# Designing a minibinder against a Chitinivorax methyltransferase

The target was methylated-DNA-[protein]-cysteine S-methyltransferase from Chitinivorax.

Target sequence: MSDTIYQAILRLDGACVGVKTANDKLIGLDFLAMDMQQDCTNRLAEQVCQQLLRYSADPCFRFDVPMLLRGTPFQLRVWAELQCILPGQLLTYAALAGRVGSVARAVGQACGANPIPIIVPCHRVVSQSGLGGFNHEEDGEMLNIKQWLIGHEGRAVFSG

Starting binder: SFEEIKDILRKLKEEFFKTKDDKIYKILKSISEIIIENIDEMSKEEKEKAMDLYIYAMQILVEIEEVMQ

Structure prediction before any mutation:
């Protein structure tokens, strides 16, 4: 089955990422298990891939791409607050919940529904007992990706 | 062991809040750095425990930094 919904598929050191664009906006990033490559089909997809490669080289790189995030008002508040967490910082689900006037379980569900991971940094939110979930999963390859993202950013914070 | 390192981190946190000694803060940062710099060479099971320790240490650092501001 050919997956034609992506405008690019990019292999990073820790993940394979499908880029979804629509109407000149980034609308999604999907983590892919397959080892696929797909050249960029438009200029925005190219910009996103270039910035993901810059992030792979420098985890403190600041993304600057036009995004369209669609969700409930609550999801949008959570995703906006995620974007305030700097590379190498970690926040608990409870602490994030305090910032948005909610509870950890609800915030965790909103984080799992994040359509643009990495750029909207839900990987920077953890439980008090460990990594917690990632992309609606608590085990497996998604947690390996979360672990890689946290380690990537953590090493940059201490290496300077 | 990882449980021993976790206990050391807890004791360092307690000692910092008792004394406010900046050396303890620097020690906690160094421990955090050592964990994250070495995690890629660990087995899968060790990586999971090491990441838990890193998260715990980083949470302690946040608490300390809030008091220091």
């Amino acid at each position: 089955m050919s997956d034609t919904i992506y405008q690019a598929i990019l292999r990073l050191d820790g993940a394979c990422v499908g880029v979804k664009t629509a109407n000149d906006k980034l609308i999604g990033l999907d983590f892919l298990a397959m080892d696929m490559q797909q050249d960029c089909t438009n200029r925005l997809a190219e910009q996103v891939c270039q910035q993901l490669l810059r992030y792979s080289a420098d985890p403190c790189f600041r993304f600057d791409v036009p995004m369209l995030l669609r969700g409930t008002p609550f999801q949008l508040r959570v995703w906006a607050e995620l974007q305030c967490i700097l590379p190498g910082q970690l926040l608990t689900y409870a602490a994030l919940a305090g910032r948005v006037g909610s509870v950890a379980r609800a915030v965790g569900q909103a984080c799992g529904a994040n359509p643009i991971p990495i750029i909207v940094p839900c990987h920077r939110v953890v439980s008090q007992s460990g990594l917690g979930g990632f992309n609606h999963e608590e085990d497996g390859e998604m947690l390996n990706i979360k672990q890689w993202l946290i380690g990537h950013e953590g090493r940059a914070v201490f290496s300077g | 062991s990882f449980e021993e390192i976790k206990d050391i981190l807890r004791k360092l946190k307690e000692e910092f809040f008792k004394t406010k000694d900046d050396k303890i803060y620097k020690i906690l940062k160094s421990i955090s750095e050592i964990i994250i710099e070495n995690i890629d060479e660990m087995s899968k099971e060790e990586k999971e425990k090491a990441m838990d320790l890193y998260i715990y240490a980083m949470q302690i650092l946040v608490e300390i930094e809030e008091v220091m501001q």

All structures and outcomes here came from comparing computed predictions, and none was measured.

## Helix 3 near the target's Leu90

The first mutant, binder Val62 to Gln, behaved in the prediction as a greatly improved binder and became the incumbent, the best design so far. The starting design had no reliable placement on the target, whereas this one settled with Gln62, on helix 3, grazing the target's Leu90. An amide may suit this loop's polar backbone better than valine does, though so light a contact hardly explains the gain.

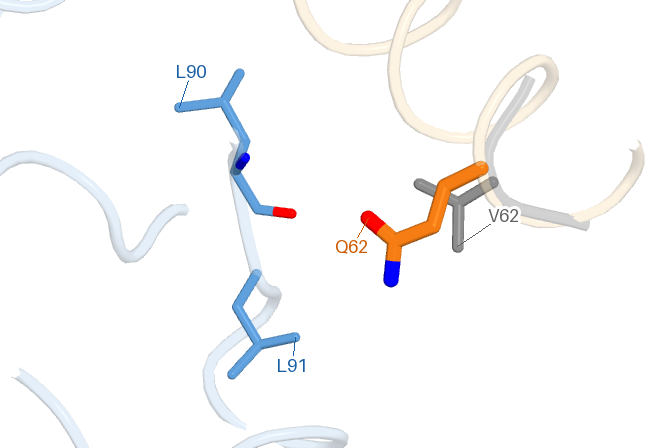
Binder Val62 to Gln near target Leu90 and Leu91, with the old side chain gray, the new one orange and target residues blue. Each close-up shows one of several predicted models, with close polar atoms joined by dashes; some don't hold up in repeat predictions, and the text doesn't count them.

## Helices 2 and 3 around the target's Phe158

Swapping Glu33 to Lys, Glu37 to Arg, Lys47 to Arg and Asp52 to Lys in the binder was expected to lower affinity, and the incumbent stayed. The binder docked differently. On helix 2, position 33 left the target's Phe158 and position 37 lost its faint contact with Arg155. On helix 3, position 47 moved from the target's Gln147 to Thr92, and position 52 from the Ser129–Leu131 loop to Phe158, all light touches. The added positive charge may have disfavored the old placement.

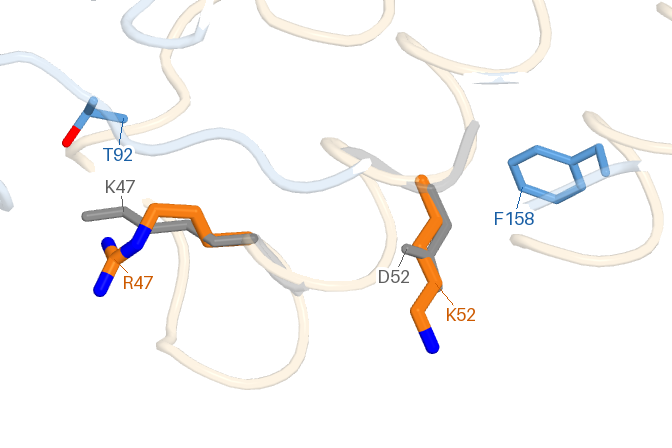
Binder Asp52 to Lys and Lys47 to Arg near target Thr92 and Phe158, with the old binder laid onto the new pose.

Once Glu33 to Leu and Ile55 to Thr were introduced, the binder was predicted to be far weaker, with no dependable pose. Glu33 had rested against the target's Phe158, and Ile55 against Val126, Gly130 and Leu131. A smaller, polar threonine plausibly suited that greasy patch poorly, but the swaps were not tested apart.

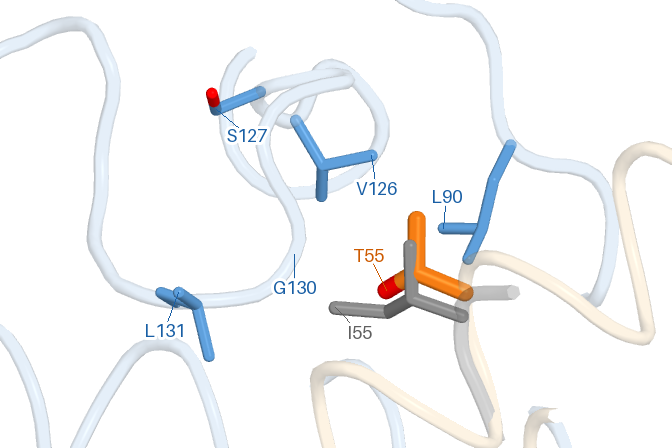
Binder Ile55 to Thr beside target Leu90, Val126, Ser127, Gly130 and Leu131.

Met58 to Ala came out weaker than the incumbent in the prediction. From helix 3, the methionine had reached both Leu90 and Phe158 of the target. Alanine only brushed Leu90, and the binder's Tyr54 also lost its packing against Phe158. A methyl group was probably too small to fill this hydrophobic space.

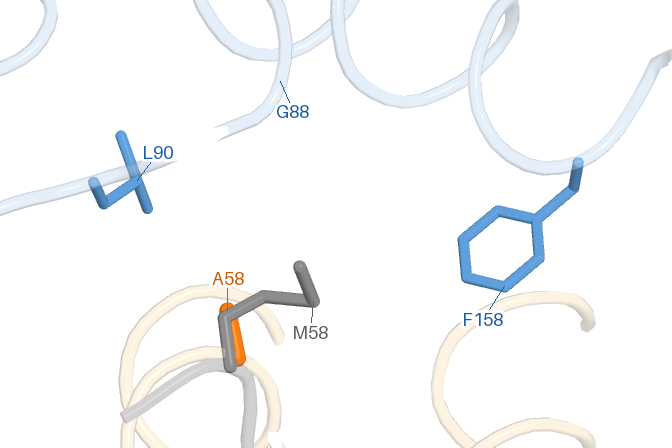
Binder Met58 to Ala among target Gly88, Leu90 and Phe158.

The mutant with Glu33 to Asp and Lys47 to Arg behaved as a severely compromised binder in the model, which could no longer place it reliably. Glu33 had lain against the target's Phe158, while Lys47 only skimmed Gln147. Both swaps kept their charge. The shorter aspartate may have offered the ring too little carbon surface, although Arg47 could also have been responsible.

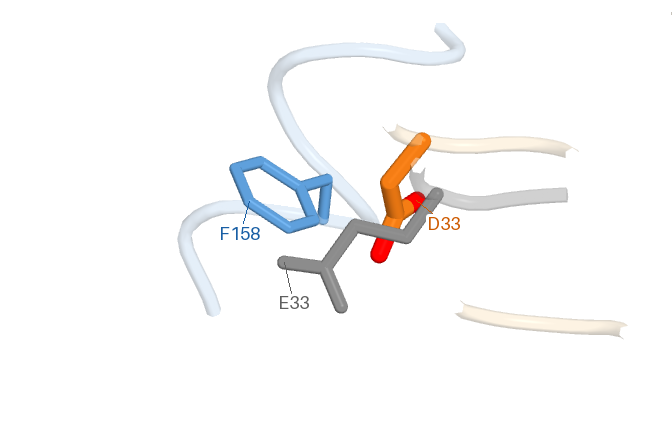
Binder Glu33 to Asp next to target Phe158.

Lys29 to Arg with Ser32 to Ala, both on helix 2, was expected to raise affinity, and this mutant became the incumbent. Lys29 had scarcely reached the target's Phe158, but arginine lay against it and hydrogen-bonded to the backbone of Val157. Position 32 packed against Phe158 both before and after, while the binder's Met58 lost Leu90. Arginine's flat guanidinium group suits both an aromatic ring and a backbone carbonyl, making it the likelier contributor, though it was not isolated.

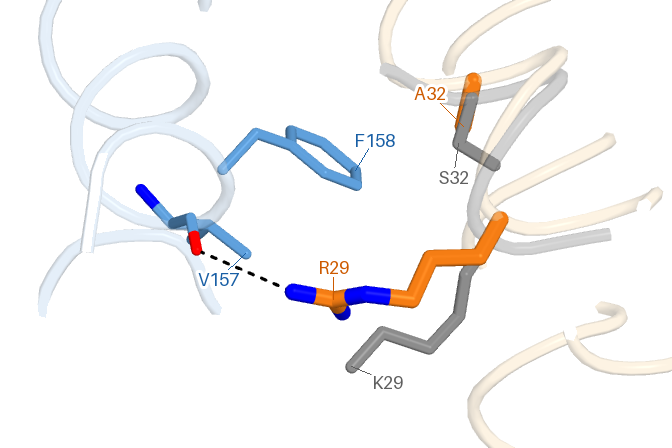
Binder Lys29 to Arg and Ser32 to Ala beside target Val157 and Phe158.

## Backbone contacts at the target's Leu90 and Val157

With Gln62 to His introduced, the binder became weaker in the prediction. In the incumbent, Gln62 was by now hydrogen-bonded to the backbone of the target's Leu90, whereas histidine held no lasting contact. Histidine can form hydrogen bonds too, so the reach and flexibility of glutamine probably mattered as well as its polarity.

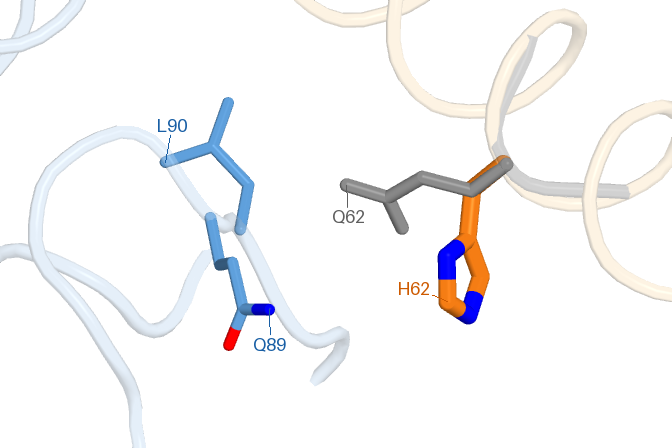
Binder Gln62 to His near target Gln89 and Leu90.

Against the incumbent, the mutant with Lys6 to Glu, Arg29 to Lys, Asp40 to Glu and Gln62 to Lys was predicted to be far weaker. Position 6, on helix 1, had no steady target contact either way. Lys29 gave up the bond to the target's Val157 and only grazed Phe158, and Glu40 failed to keep Asp40's salt bridge with Arg155. Lys62 lost the Leu90 bond and brought a positive charge close to the target's Arg99. Any of these losses, or that repulsion, could have contributed.

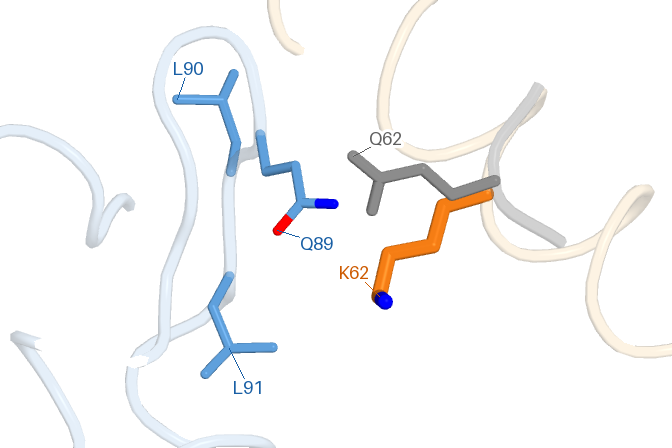
Binder Gln62 to Lys near target Gln89, Leu90 and Leu91.

The mutant carrying Arg29 to Lys and Gln62 to Val behaved, as modelled, as a badly compromised binder. Returning to these starting residues removed the hydrogen bonds to the target's Val157 and Leu90. Lysine kept only a faint contact with Phe158, and valine, which has no polar group on its side chain, kept no steady contact. The result supported the value of the two bonds without apportioning it.

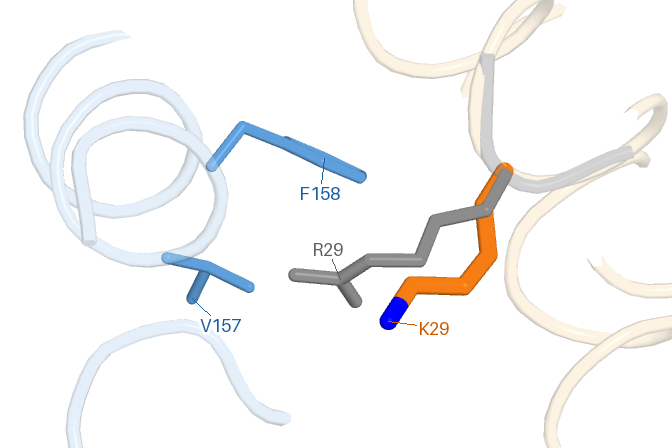
Binder Arg29 to Lys beside target Val157 and Phe158.

## The hydrophobic face of helix 3

Met58 to Val in the binder was expected to raise affinity, and the swap was carried forward. The incumbent's methionine packed only against the target's Phe158, while valine met both Phe158 and Leu90. The binder's Ile55 gained Leu90 and its Leu61 gained Phe158, although Ile36 lost that ring. Given the earlier alanine result, the site seemed to prefer intermediate bulk: enough to fill the space, yet compact enough to let neighbors approach.

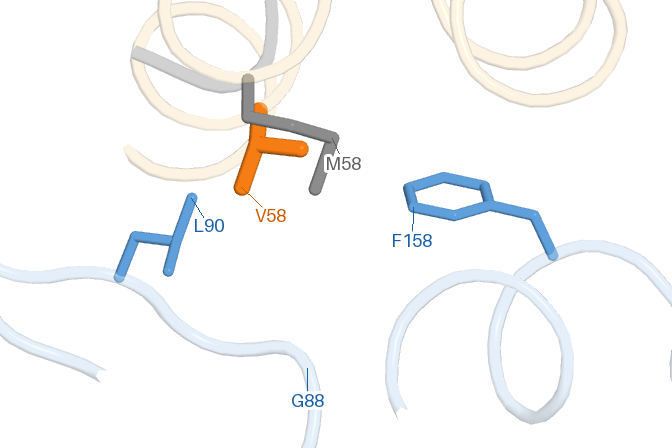
Binder Met58 to Val among target Gly88, Leu90 and Phe158.

Once Asp22 to Glu, Glu33 to Lys, Ile39 to Val and Met51 to Phe were introduced, the predicted binding tightened, and all four entered the incumbent. Position 22 stayed clear of the target, and position 39 still brushed its Arg155. Lys33 packed against Phe158 as glutamate had, so this lysine, part of an earlier weaker mutant, was acceptable here. Met51 had contacted the target's Leu131, Gln147 and Ile150; phenylalanine traded Leu131 for Gly151, and the binder's Lys47 settled onto Gln147. Glycine leaves a hollow on a helix surface that a flat ring could plausibly cover.

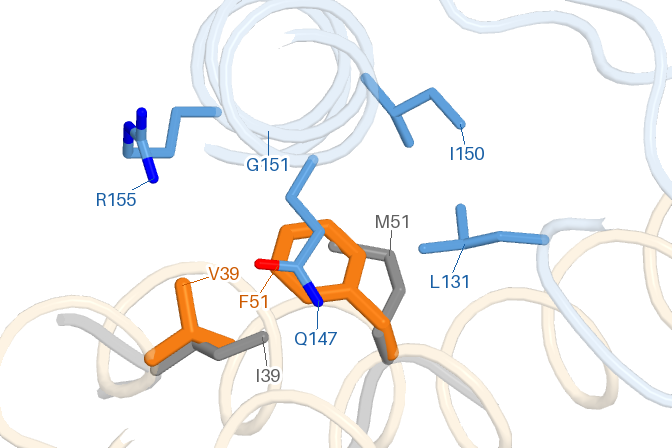
Binder Met51 to Phe and Ile39 to Val near target Leu131, Gln147, Ile150, Gly151 and Arg155.

Phe51 to Leu, compared with the incumbent, was far weaker in the prediction. Leucine retained the target's Gln147 but lost Ile150 and Gly151, and the binder's Lys47 slipped off Gln147. This single swap suggested that hydrophobic character was not enough without the reach to span this stretch of helix.

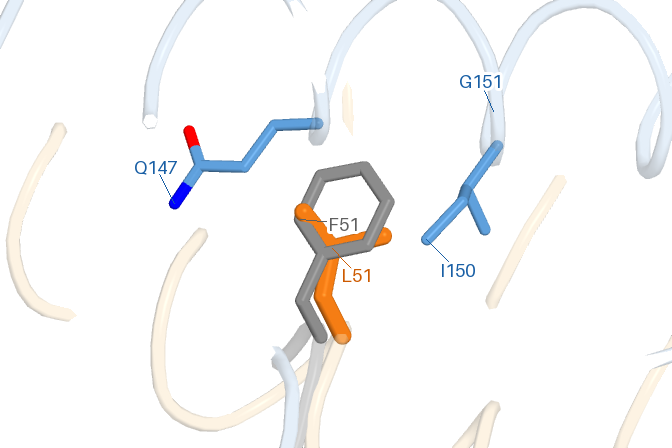
Binder Phe51 to Leu against target Gln147, Ile150 and Gly151.

The mutant with Phe51 to His and Val58 to Met behaved as a much poorer binder in the model. Histidine, a smaller and more polar ring, likewise kept only the target's Gln147, while methionine held Phe158 but lost Leu90. The binder's Ile36 gained Phe158 and left Gly154, Arg29 lost its bond to Val157, and Lys47 left Gln147. Both swaps probably cost something, and the disturbance extended to helix 2.

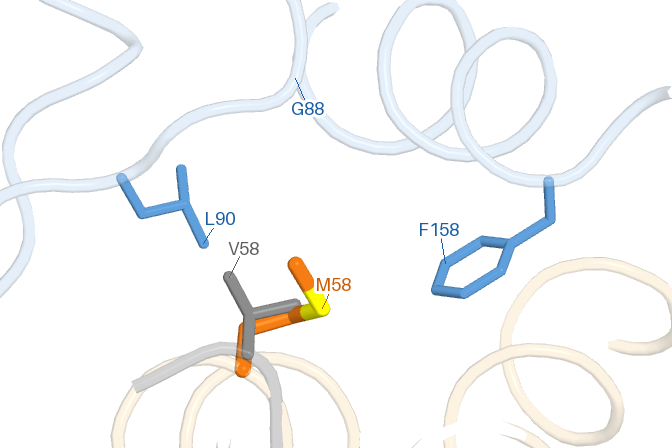
Binder Val58 to Met among target Gly88, Leu90 and Phe158.

Leu53 to Ala with Gln59 to Leu was expected to raise affinity, and the pair joined the incumbent. Position 53 made no stable target contact in either form. Gln59 had only skimmed the target's Thr92, Val126, Ser127 and Gln128, whereas leucine packed against Leu90 and Thr92. The binder's Lys47 lost Gln147, evidently a loss the design could bear. Firmer nonpolar packing at 59 was the likelier cause, though an indirect effect of Ala53 could not be excluded.

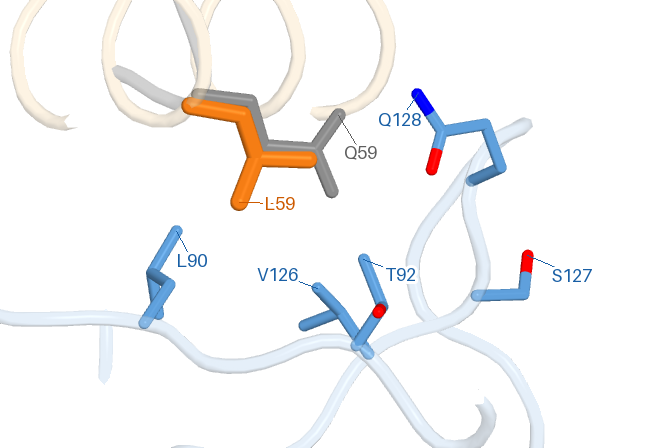
Binder Gln59 to Leu near target Leu90, Thr92, Val126, Ser127 and Gln128.

## Helix 2 along the target's Arg155

With Glu37 to Met introduced, the binder was predicted to be neither tighter nor weaker, and the incumbent was retained. Glutamate had just reached the target's Ser159. Methionine packed against Arg155 and Ser159, and the binder's Ile36 regained Phe158. The added contacts brought no clear benefit, perhaps because a greasy side chain gains little against polar partners.

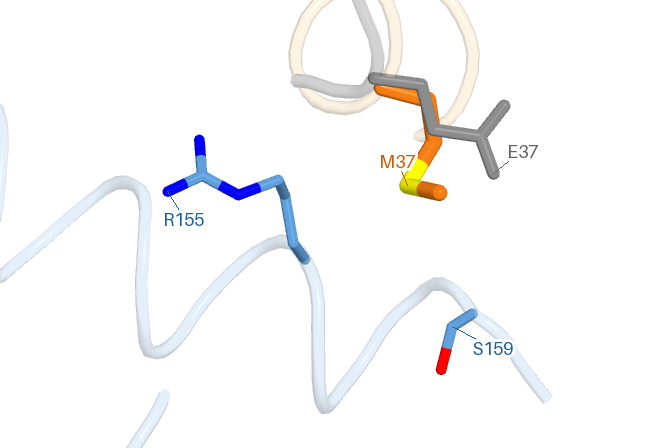
Binder Glu37 to Met beside target Arg155 and Ser159.

Ile36 to Val was roughly equivalent to the incumbent in the prediction and was not adopted. Both side chains packed against the target's Gly151, Gly154 and Arg155. The shorter branched residue apparently covered this shallow surface just as well.

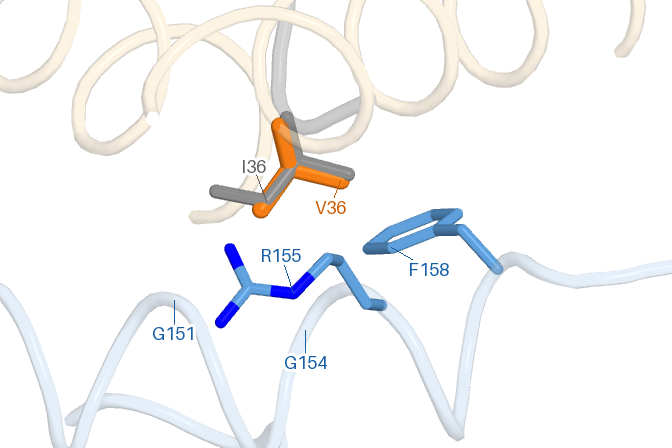
Binder Ile36 to Val near target Gly151, Gly154, Arg155 and Phe158.

## The final complex

The best design overall was the mutant that added Ala53 and Leu59. It also carried Glu22, Arg29, Ala32, Lys33, Val39, Phe51, Val58 and Gln62 from earlier swaps. Its interface was modelled with confidence, and it was predicted to bind far better than the start.

Final binder: SFEEIKDILRKLKEEFFKTKDEKIYKILRSIAKIIIENVDEMSKEEKEKAFDAYIYAVLILQEIEEVMQ

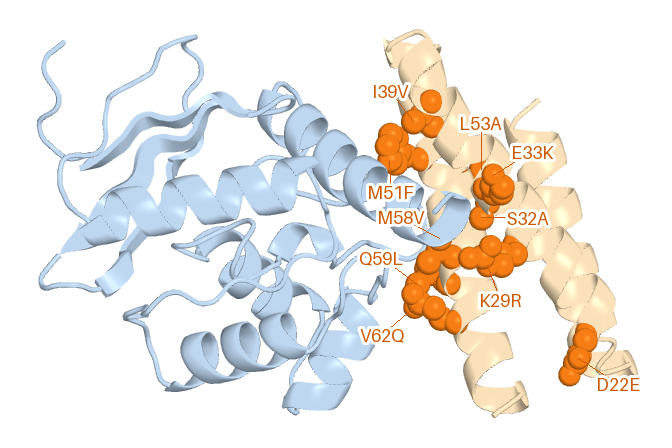
The whole final complex, with the target pale blue, the binder pale orange and side chains that differ from the start as orange spheres.

## What the target wants from a binder

The predictions favored a hydrophobic face on binder helix 3. Phe51 covered the target's Gln147, Ile150 and Gly151, Tyr54 met Ile150 and Phe158, and Ile55 lay against Leu90, Val126, Gly130 and Leu131. A compact Val58 bridged Leu90 and Phe158, with Leu59 on Leu90 and Thr92, and Leu61 on Phe158. From helix 2, Arg29, Ala32 and Lys33 also surrounded Phe158, while isoleucine or valine at 36 covered Gly151, Gly154 and Arg155.

Among polar contacts, the predictions favored binder Gln62 bonded to the target's Leu90 backbone and Arg29 to the Val157 backbone, with Asp40 pairing with Arg155. Single swaps argued against alanine or methionine at 58, leucine at 51, and valine or histidine at 62. Evidence from combined swaps, and so less certain, argued against lysine at 29 or 62, leucine or aspartate at 33, glutamate at 40, arginine at 47, histidine at 51, threonine at 55, and adding several positive charges at once.